Interviewer: The target is a GntR family transcriptional regulator from Burkholderiales: MNTETRTFSSNPQFPATAEEEAYAYVVYRIRMGTYKAGDRLIPEEIAAQINTSRMPVREAFRRLASEGLVVIRPNRGAVVRGLDVDEMEVVFGMRGVLEGLAARMALPRITPQHVDELTRLIDVMERAEPDGQQWVTAHRSFHEYLCQLCERQRLITQIAGLHTVVEPHMRMWLELAYKPKTSRDDHMGLIDAIRGGDAAALEAVVREHIEATVPALRDWMTGET

The starting minibinder is: MRSAKPNVDMSELTEKEKDYFRFYAFLAYDKYAFKPEVSDEEFNEIVKEMYKEYLKKAKKRRQ

This is the structural model for those sequences.
Amino acid sequence: MNTETRTFSSNPQFPATAEEEAYAYVVYRIRMGTYKAGDRLIPEEIAAQINTSRMPVREAFRRLASEGLVVIRPNRGAVVRGLDVDEMEVVFGMRGVLEGLAARMALPRITPQHVDELTRLIDVMERAEPDGQQWVTAHRSFHEYLCQLCERQRLITQIAGLHTVVEPHMRMWLELAYKPKTSRDDHMGLIDAIRGGDAAALEAVVREHIEATVPALRDWMTGET
Amino acid sequence: MRSAKPNVDMSELTEKEKDYFRFYAFLAYDKYAFKPEVSDEEFNEIVKEMYKEYLKKAKKRRQ
């Protein structure tokens, strides 16, 4: 039993300190695309928005920089780090490998109730398809749920960080050039692989599913579509 | 149905307060959106209680 990775609580897990709140706030703004690559993050402005002082905000910037989400600049606070297309491909490659591993490790823990919930999350994704912003949130929820079933906190944490890095680019891509990249059939293919019970096959299917995004995203980022 | 956008009437909040409450509500959505042990009704009640508590604090700060 892994009590530190429990996904349920009677209350939302809220930041315990001003530094944690500042970190969560910046991550929220990056994930929603309201902080874009190249944007300068000014500690005084963020501190005022969340009713704290500048020091916890600066500490949050150090953490964000260590995670590759911002770059700290002398006299400029922090700048939201953009990903070029080659870096984006690397991040999706890392996601494919790590999420495939997580799914492989999760397979012995997957119950029929877990399959029912994964199927329900696919239905949520399908209902969200007309709204790319809701789709990105629902899509991440499906993959995070599957990943969490591996019960390996270090792996879960690494995967979550990679999702946070790519999420703003996914939102912008879907806002400006939205075509459904994955269908219900693609995600039901993951369910079929789970039911097949072959851990190596599931690992490969998950990896391929994640990597399938890369050609279209690359074309969009380089202007070739 | 659960949504990242809070289903509450925020007309009593200032624009700055609305922006902060949207962040606060997003944290709840991110935590609960796909948890089967929390019903849609329970999730909506969590958001409503969060709003009531936030509104109370916001009005107190204005005084």

Designer: Every structure and binding effect here is inferred by computation, not measured.

Interviewer: How does the binder mutation Y24→E compare with the starting design?

Designer: It probably matches it. Y24 rests against target F14, whereas glutamate only grazes that ring. The binder shifts and finds other contacts, including its F23 with target E21, which may compensate. The starting design remains the parent, the one we build on.

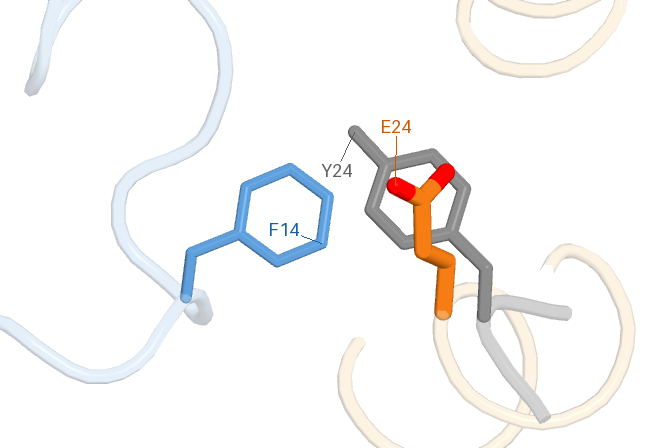
Y24→E beside target F14, with the old side chain gray, the new one orange and target residues blue. These views use one predicted model apiece and draw its polar contacts as dashes; the text follows the consensus of the predictions, so the two can differ.

Interviewer: Is R61→Y an upgrade?

Designer: Yes, a predicted upgrade. In helix 2, arginine hardly reaches target N51, while tyrosine lies against target T5. The pose also shifts, and binder Y32 gains a hydrogen bond to target Q13, so the benefit may be partly indirect. This becomes the parent.

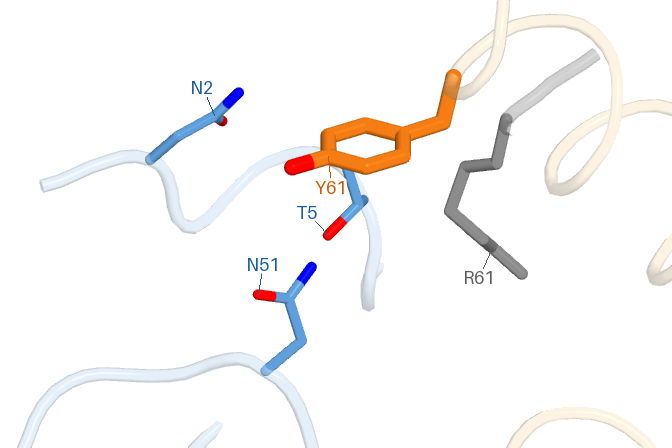
R61→Y with target N2, T5 and N51.

Interviewer: Would D19→L/Y24→W be a gain or a loss for binding?

Designer: A large predicted loss, so the parent stays. In helix 1, leucine meets target Q49 where aspartate had no stable partner. Tryptophan keeps the tyrosine's packing and adds target T7, but drops the hydrogen bond to target E21. This round cannot separate their effects.

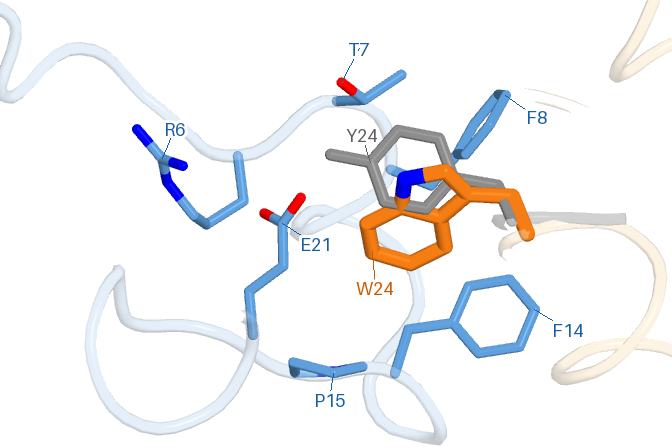
Y24→W among target T7, F8, F14, P15 and E21.

Interviewer: Would Y20→R/Y54→R help or hurt the interaction?

Designer: Hurt badly, by prediction. Y20 hydrogen-bonds to target E21 and lies against target Y25 and I50, all of which arginine gives up. R54 forms a salt bridge with that E21, where tyrosine only brushed target F8. The new charge pair apparently cannot offset the packing lost in the shifted pose. Neither is kept.

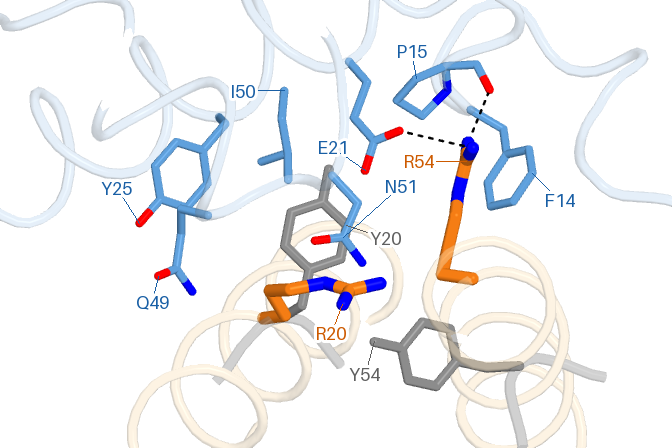
Y20→R/Y54→R with target E21, Y25, Q49, I50 and N51.

Interviewer: What is your best estimate: does F34→D strengthen, weaken or preserve binding?

Designer: It weakens it greatly, by this estimate. The helix 1 phenylalanine covers target L121, V124, T137, A138 and S141, while aspartate reaches only target L121 and Y145. A small, charged group probably suits this largely nonpolar patch poorly. The parent stands.

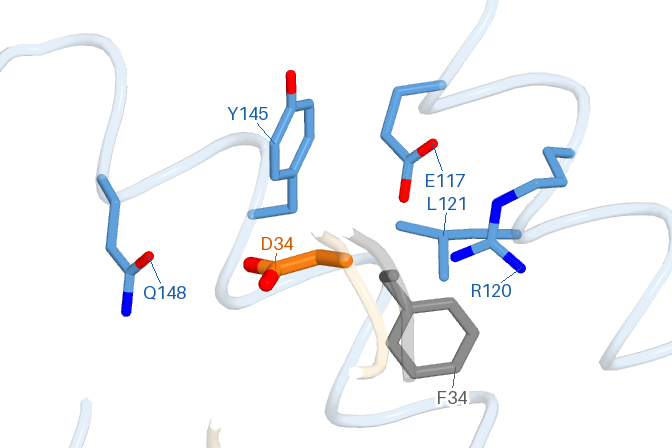
F34→D near target L121 and Y145, with the old binder laid onto the new pose.

Interviewer: Evaluate A33→I/Y61→A against the parent.

Designer: It probably outperforms the parent, and replaces it. Isoleucine extends from helix 1 to target L121 and S141, where alanine had no lasting contact. A61 gives up the tyrosine's contact with target T5. The added packing may outweigh that loss, though neither mutation is tested alone.

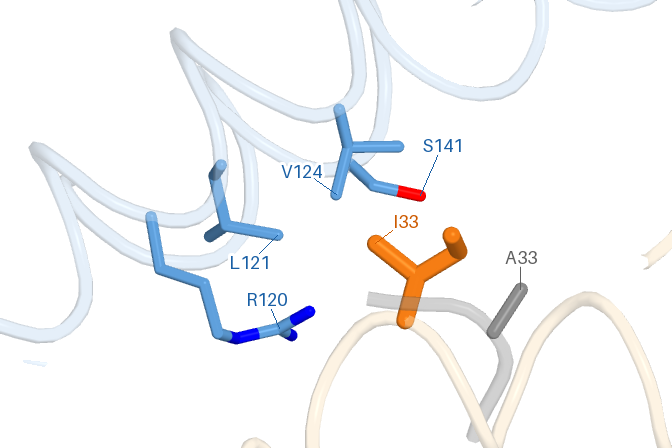
A33→I with target R120, L121, V124 and S141.

Interviewer: Is M1→E/F23→V an upgrade?

Designer: No, a severe predicted downgrade, and both are dropped. M1, in a loop, has no settled contact in the parent, but F23 nestles against target E21, A24, Y25 and Y28. Losing that ring is the likelier cause, though the mutant cannot be placed reliably enough to read its contacts.

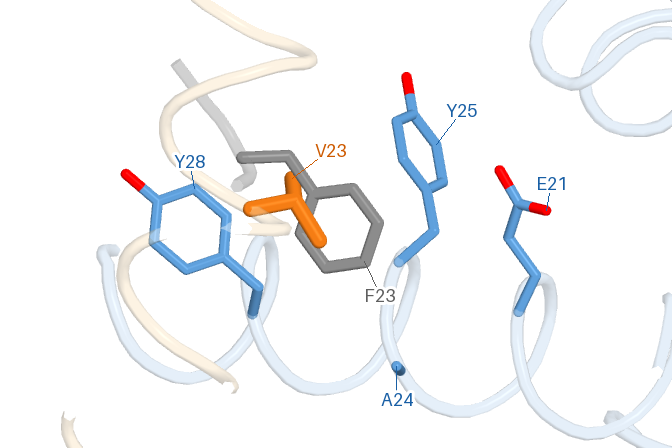
F23→V with target E21, A24, Y25 and Y28.

Interviewer: Would I33→T be a gain or a loss?

Designer: Neither one, as modelled. Threonine loses target L121 but hydrogen-bonds to target S141, and binder D40 gains a salt bridge with target R120. Polar contacts seem to make up for the lost nonpolar one. The parent keeps I33.

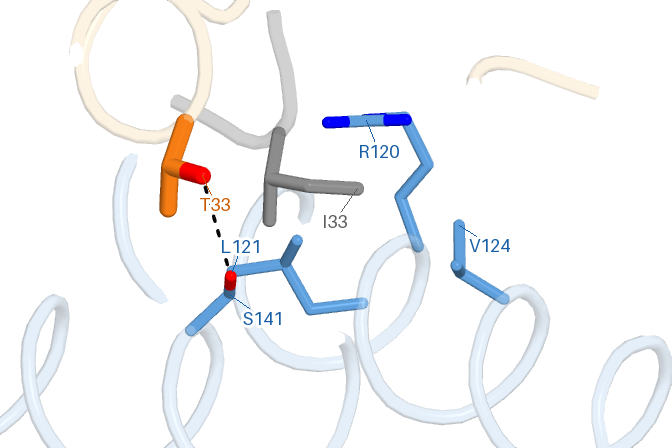
I33→T with target R120, L121, V124 and S141.

Interviewer: Would R22→E/F34→H help or hurt?

Designer: They are expected to help, and both carry forward. Position 22 only skims target Y28 either way. Histidine keeps a ring against target Y145 and trades target E144 for S141. These small contact changes don't explain the improvement or show which mutation supplies it.

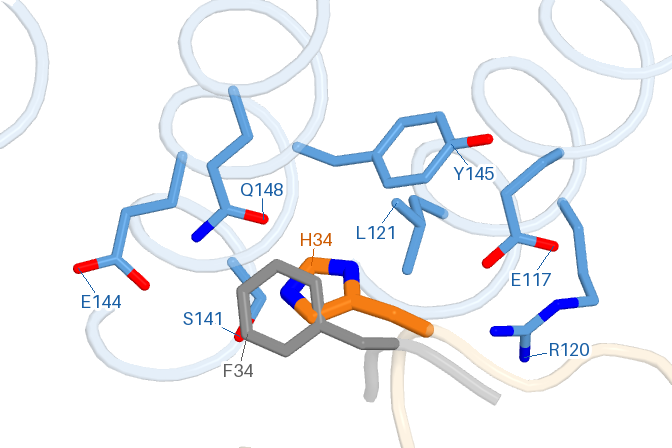
F34→H with target L121, S141, E144 and Y145.

Interviewer: Do you estimate that Y24→K strengthens, weakens or preserves binding?

Designer: Preserves it, by this estimate. Lysine still lies along target F8 and F14, and a salt bridge replaces the hydrogen bond to target E21. Its long carbon chain and charged tip plausibly cover both of tyrosine's roles. Y24 stays.

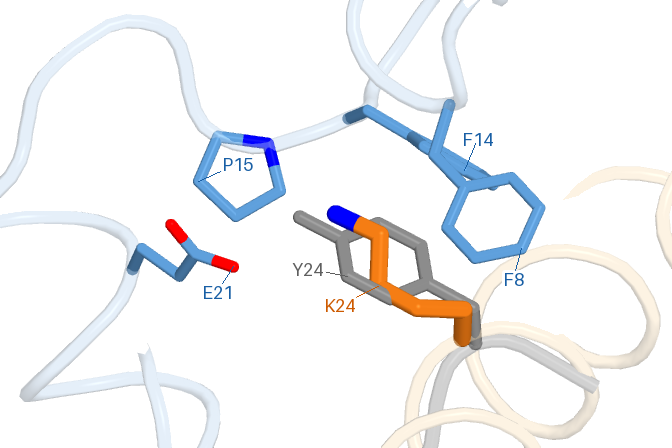
Y24→K with target F8, F14, P15 and E21.

Interviewer: How does L27→H compare with the parent?

Designer: It probably underperforms, so L27 remains. Both side chains reach from helix 1 to target F14 and P15, and histidine adds a hydrogen bond to the backbone of target Q13. However, binder A28 and M50 lose target F14 and F8, respectively. A polar ring may fit this greasy cluster less comfortably.

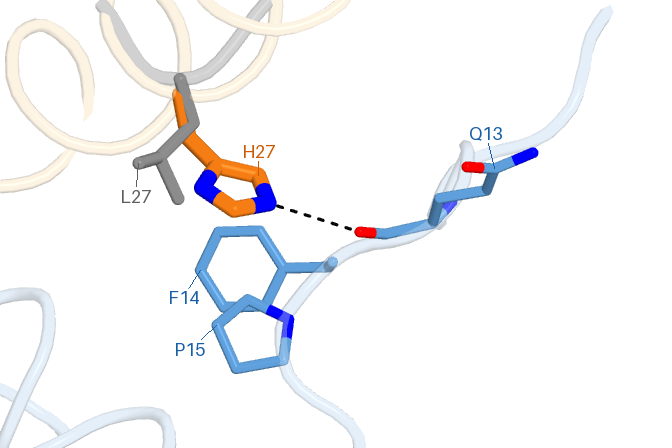
L27→H with target Q13, F14 and P15.

Interviewer: Is F23→Y an upgrade?

Designer: No, a large computed downgrade, and F23 stays. Tyrosine touches the same target residues, E21, A24, Y25 and Y28. Yet binder Y24 loses its hydrogen bond and packing with target E21, and binder D19 stops packing against target Y25. I infer that accommodating the extra hydroxyl disturbs the neighbours.

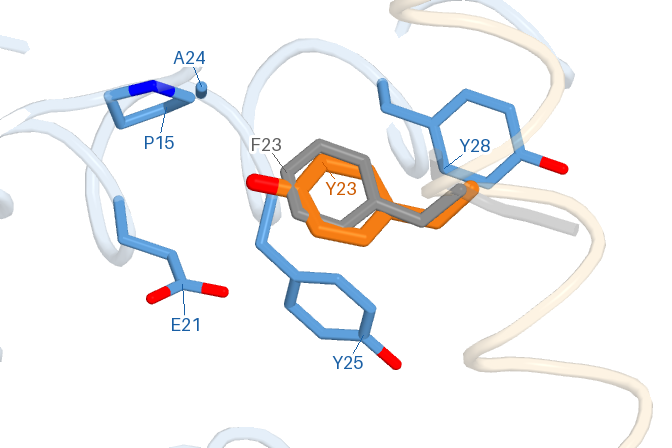
F23→Y with target E21, A24, Y25 and Y28.

Interviewer: Would E22→W/P36→Y be a gain or a loss?

Designer: A heavy predicted loss, so neither is kept. Tryptophan, like glutamate, hardly meets target Y28. The loop proline sits against target E117, whereas tyrosine merely grazes target Q13. Binder Y29 and I33 also lose their packing, suggesting that the rigid proline helps position this region, though its effect isn't isolated.

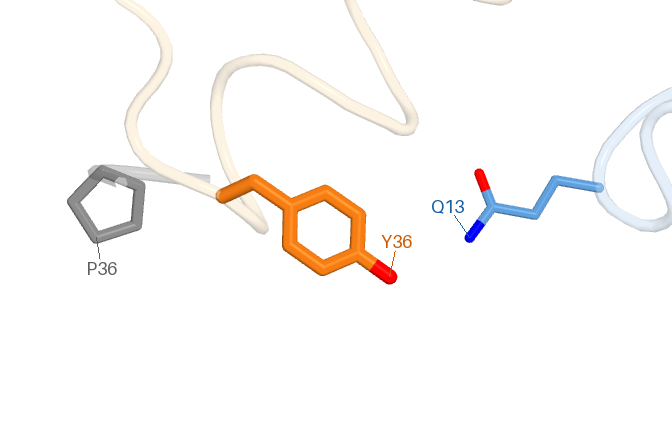
P36→Y near target Q13, with the old binder laid onto the new pose.

Interviewer: Would M1→L/K35→R help or hurt?

Designer: Neither, really, in the prediction. Leucine loosens methionine's contact with target R127, and position 35 has no consistent partner with either side chain. Both loop positions seem to contribute little, and the parent is unchanged.

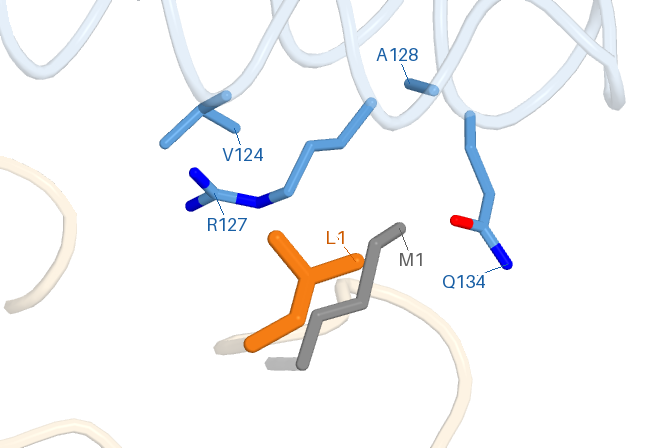
M1→L with target V124 and R127.

Interviewer: Your best estimate for Y24→W alone: stronger, weaker or preserved binding?

Designer: Preserved, by this estimate, so the parent stays. The larger ring adds target T7 and P15, perhaps balancing the lost hydrogen bond to target E21. That points toward D19→L as the trouble in the earlier pair, although the parent has changed since.

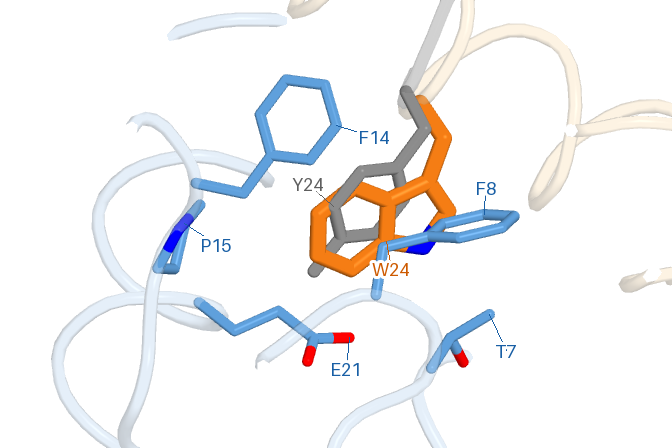
Y24→W with target T7, F8, F14, P15 and E21.

Interviewer: Evaluate D30→E against the parent.

Designer: It probably outperforms the parent, and is kept. In helix 1, either acid lies near the like charge of target E144, but glutamate also forms a salt bridge with target R31. Its extra methylene plausibly supplies the reach in this pose.

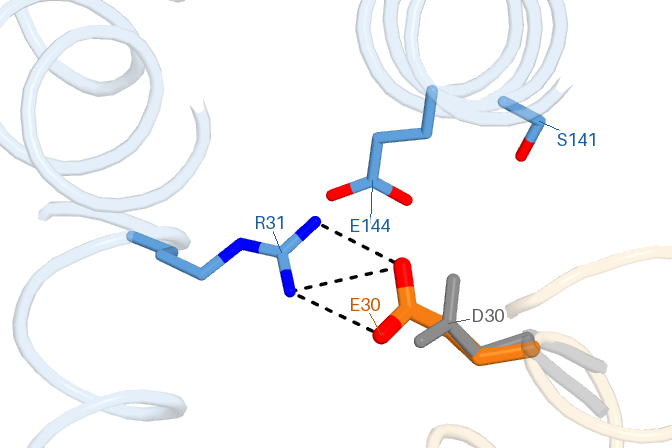
D30→E with target R31, S141 and E144.

Interviewer: Which design is best overall?

Designer: The one carrying R22→E/D30→E/A33→I/F34→H/R61→A, which has a confidently modelled interface and is predicted to bind far better than the start: MRSAKPNVDMSELTEKEKDYFEFYAFLAYEKYIHKPEVSDEEFNEIVKEMYKEYLKKAKKARQ

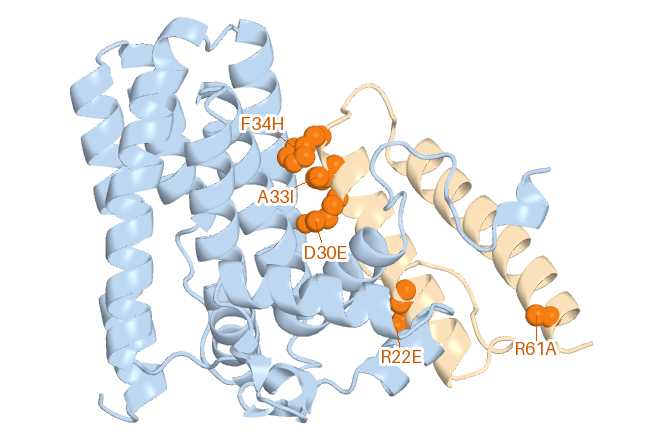
The final complex, with the target pale blue, the binder pale orange and side chains that differ from the start as orange spheres.

Interviewer: What does this target want from a binder?

Designer: The predictions favor an aromatic and nonpolar face on helix 1. Binder F23 fits against target A24, Y25 and Y28, binder L27 against target F14 and P15, and binder Y20 hydrogen-bonds to target E21. Binder position 24 is more forgiving, accepting glutamate, lysine or tryptophan.

Farther along, they favor glutamate at binder position 30 to reach target R31, isoleucine or threonine at 33 beside target S141, and a ring at 34 against target Y145. They argue against tyrosine at binder position 23, histidine at 27 and aspartate at 34. Shrinking the binder's F23 or replacing its D19, Y20 or P36 also looks risky, though that evidence comes from paired mutations.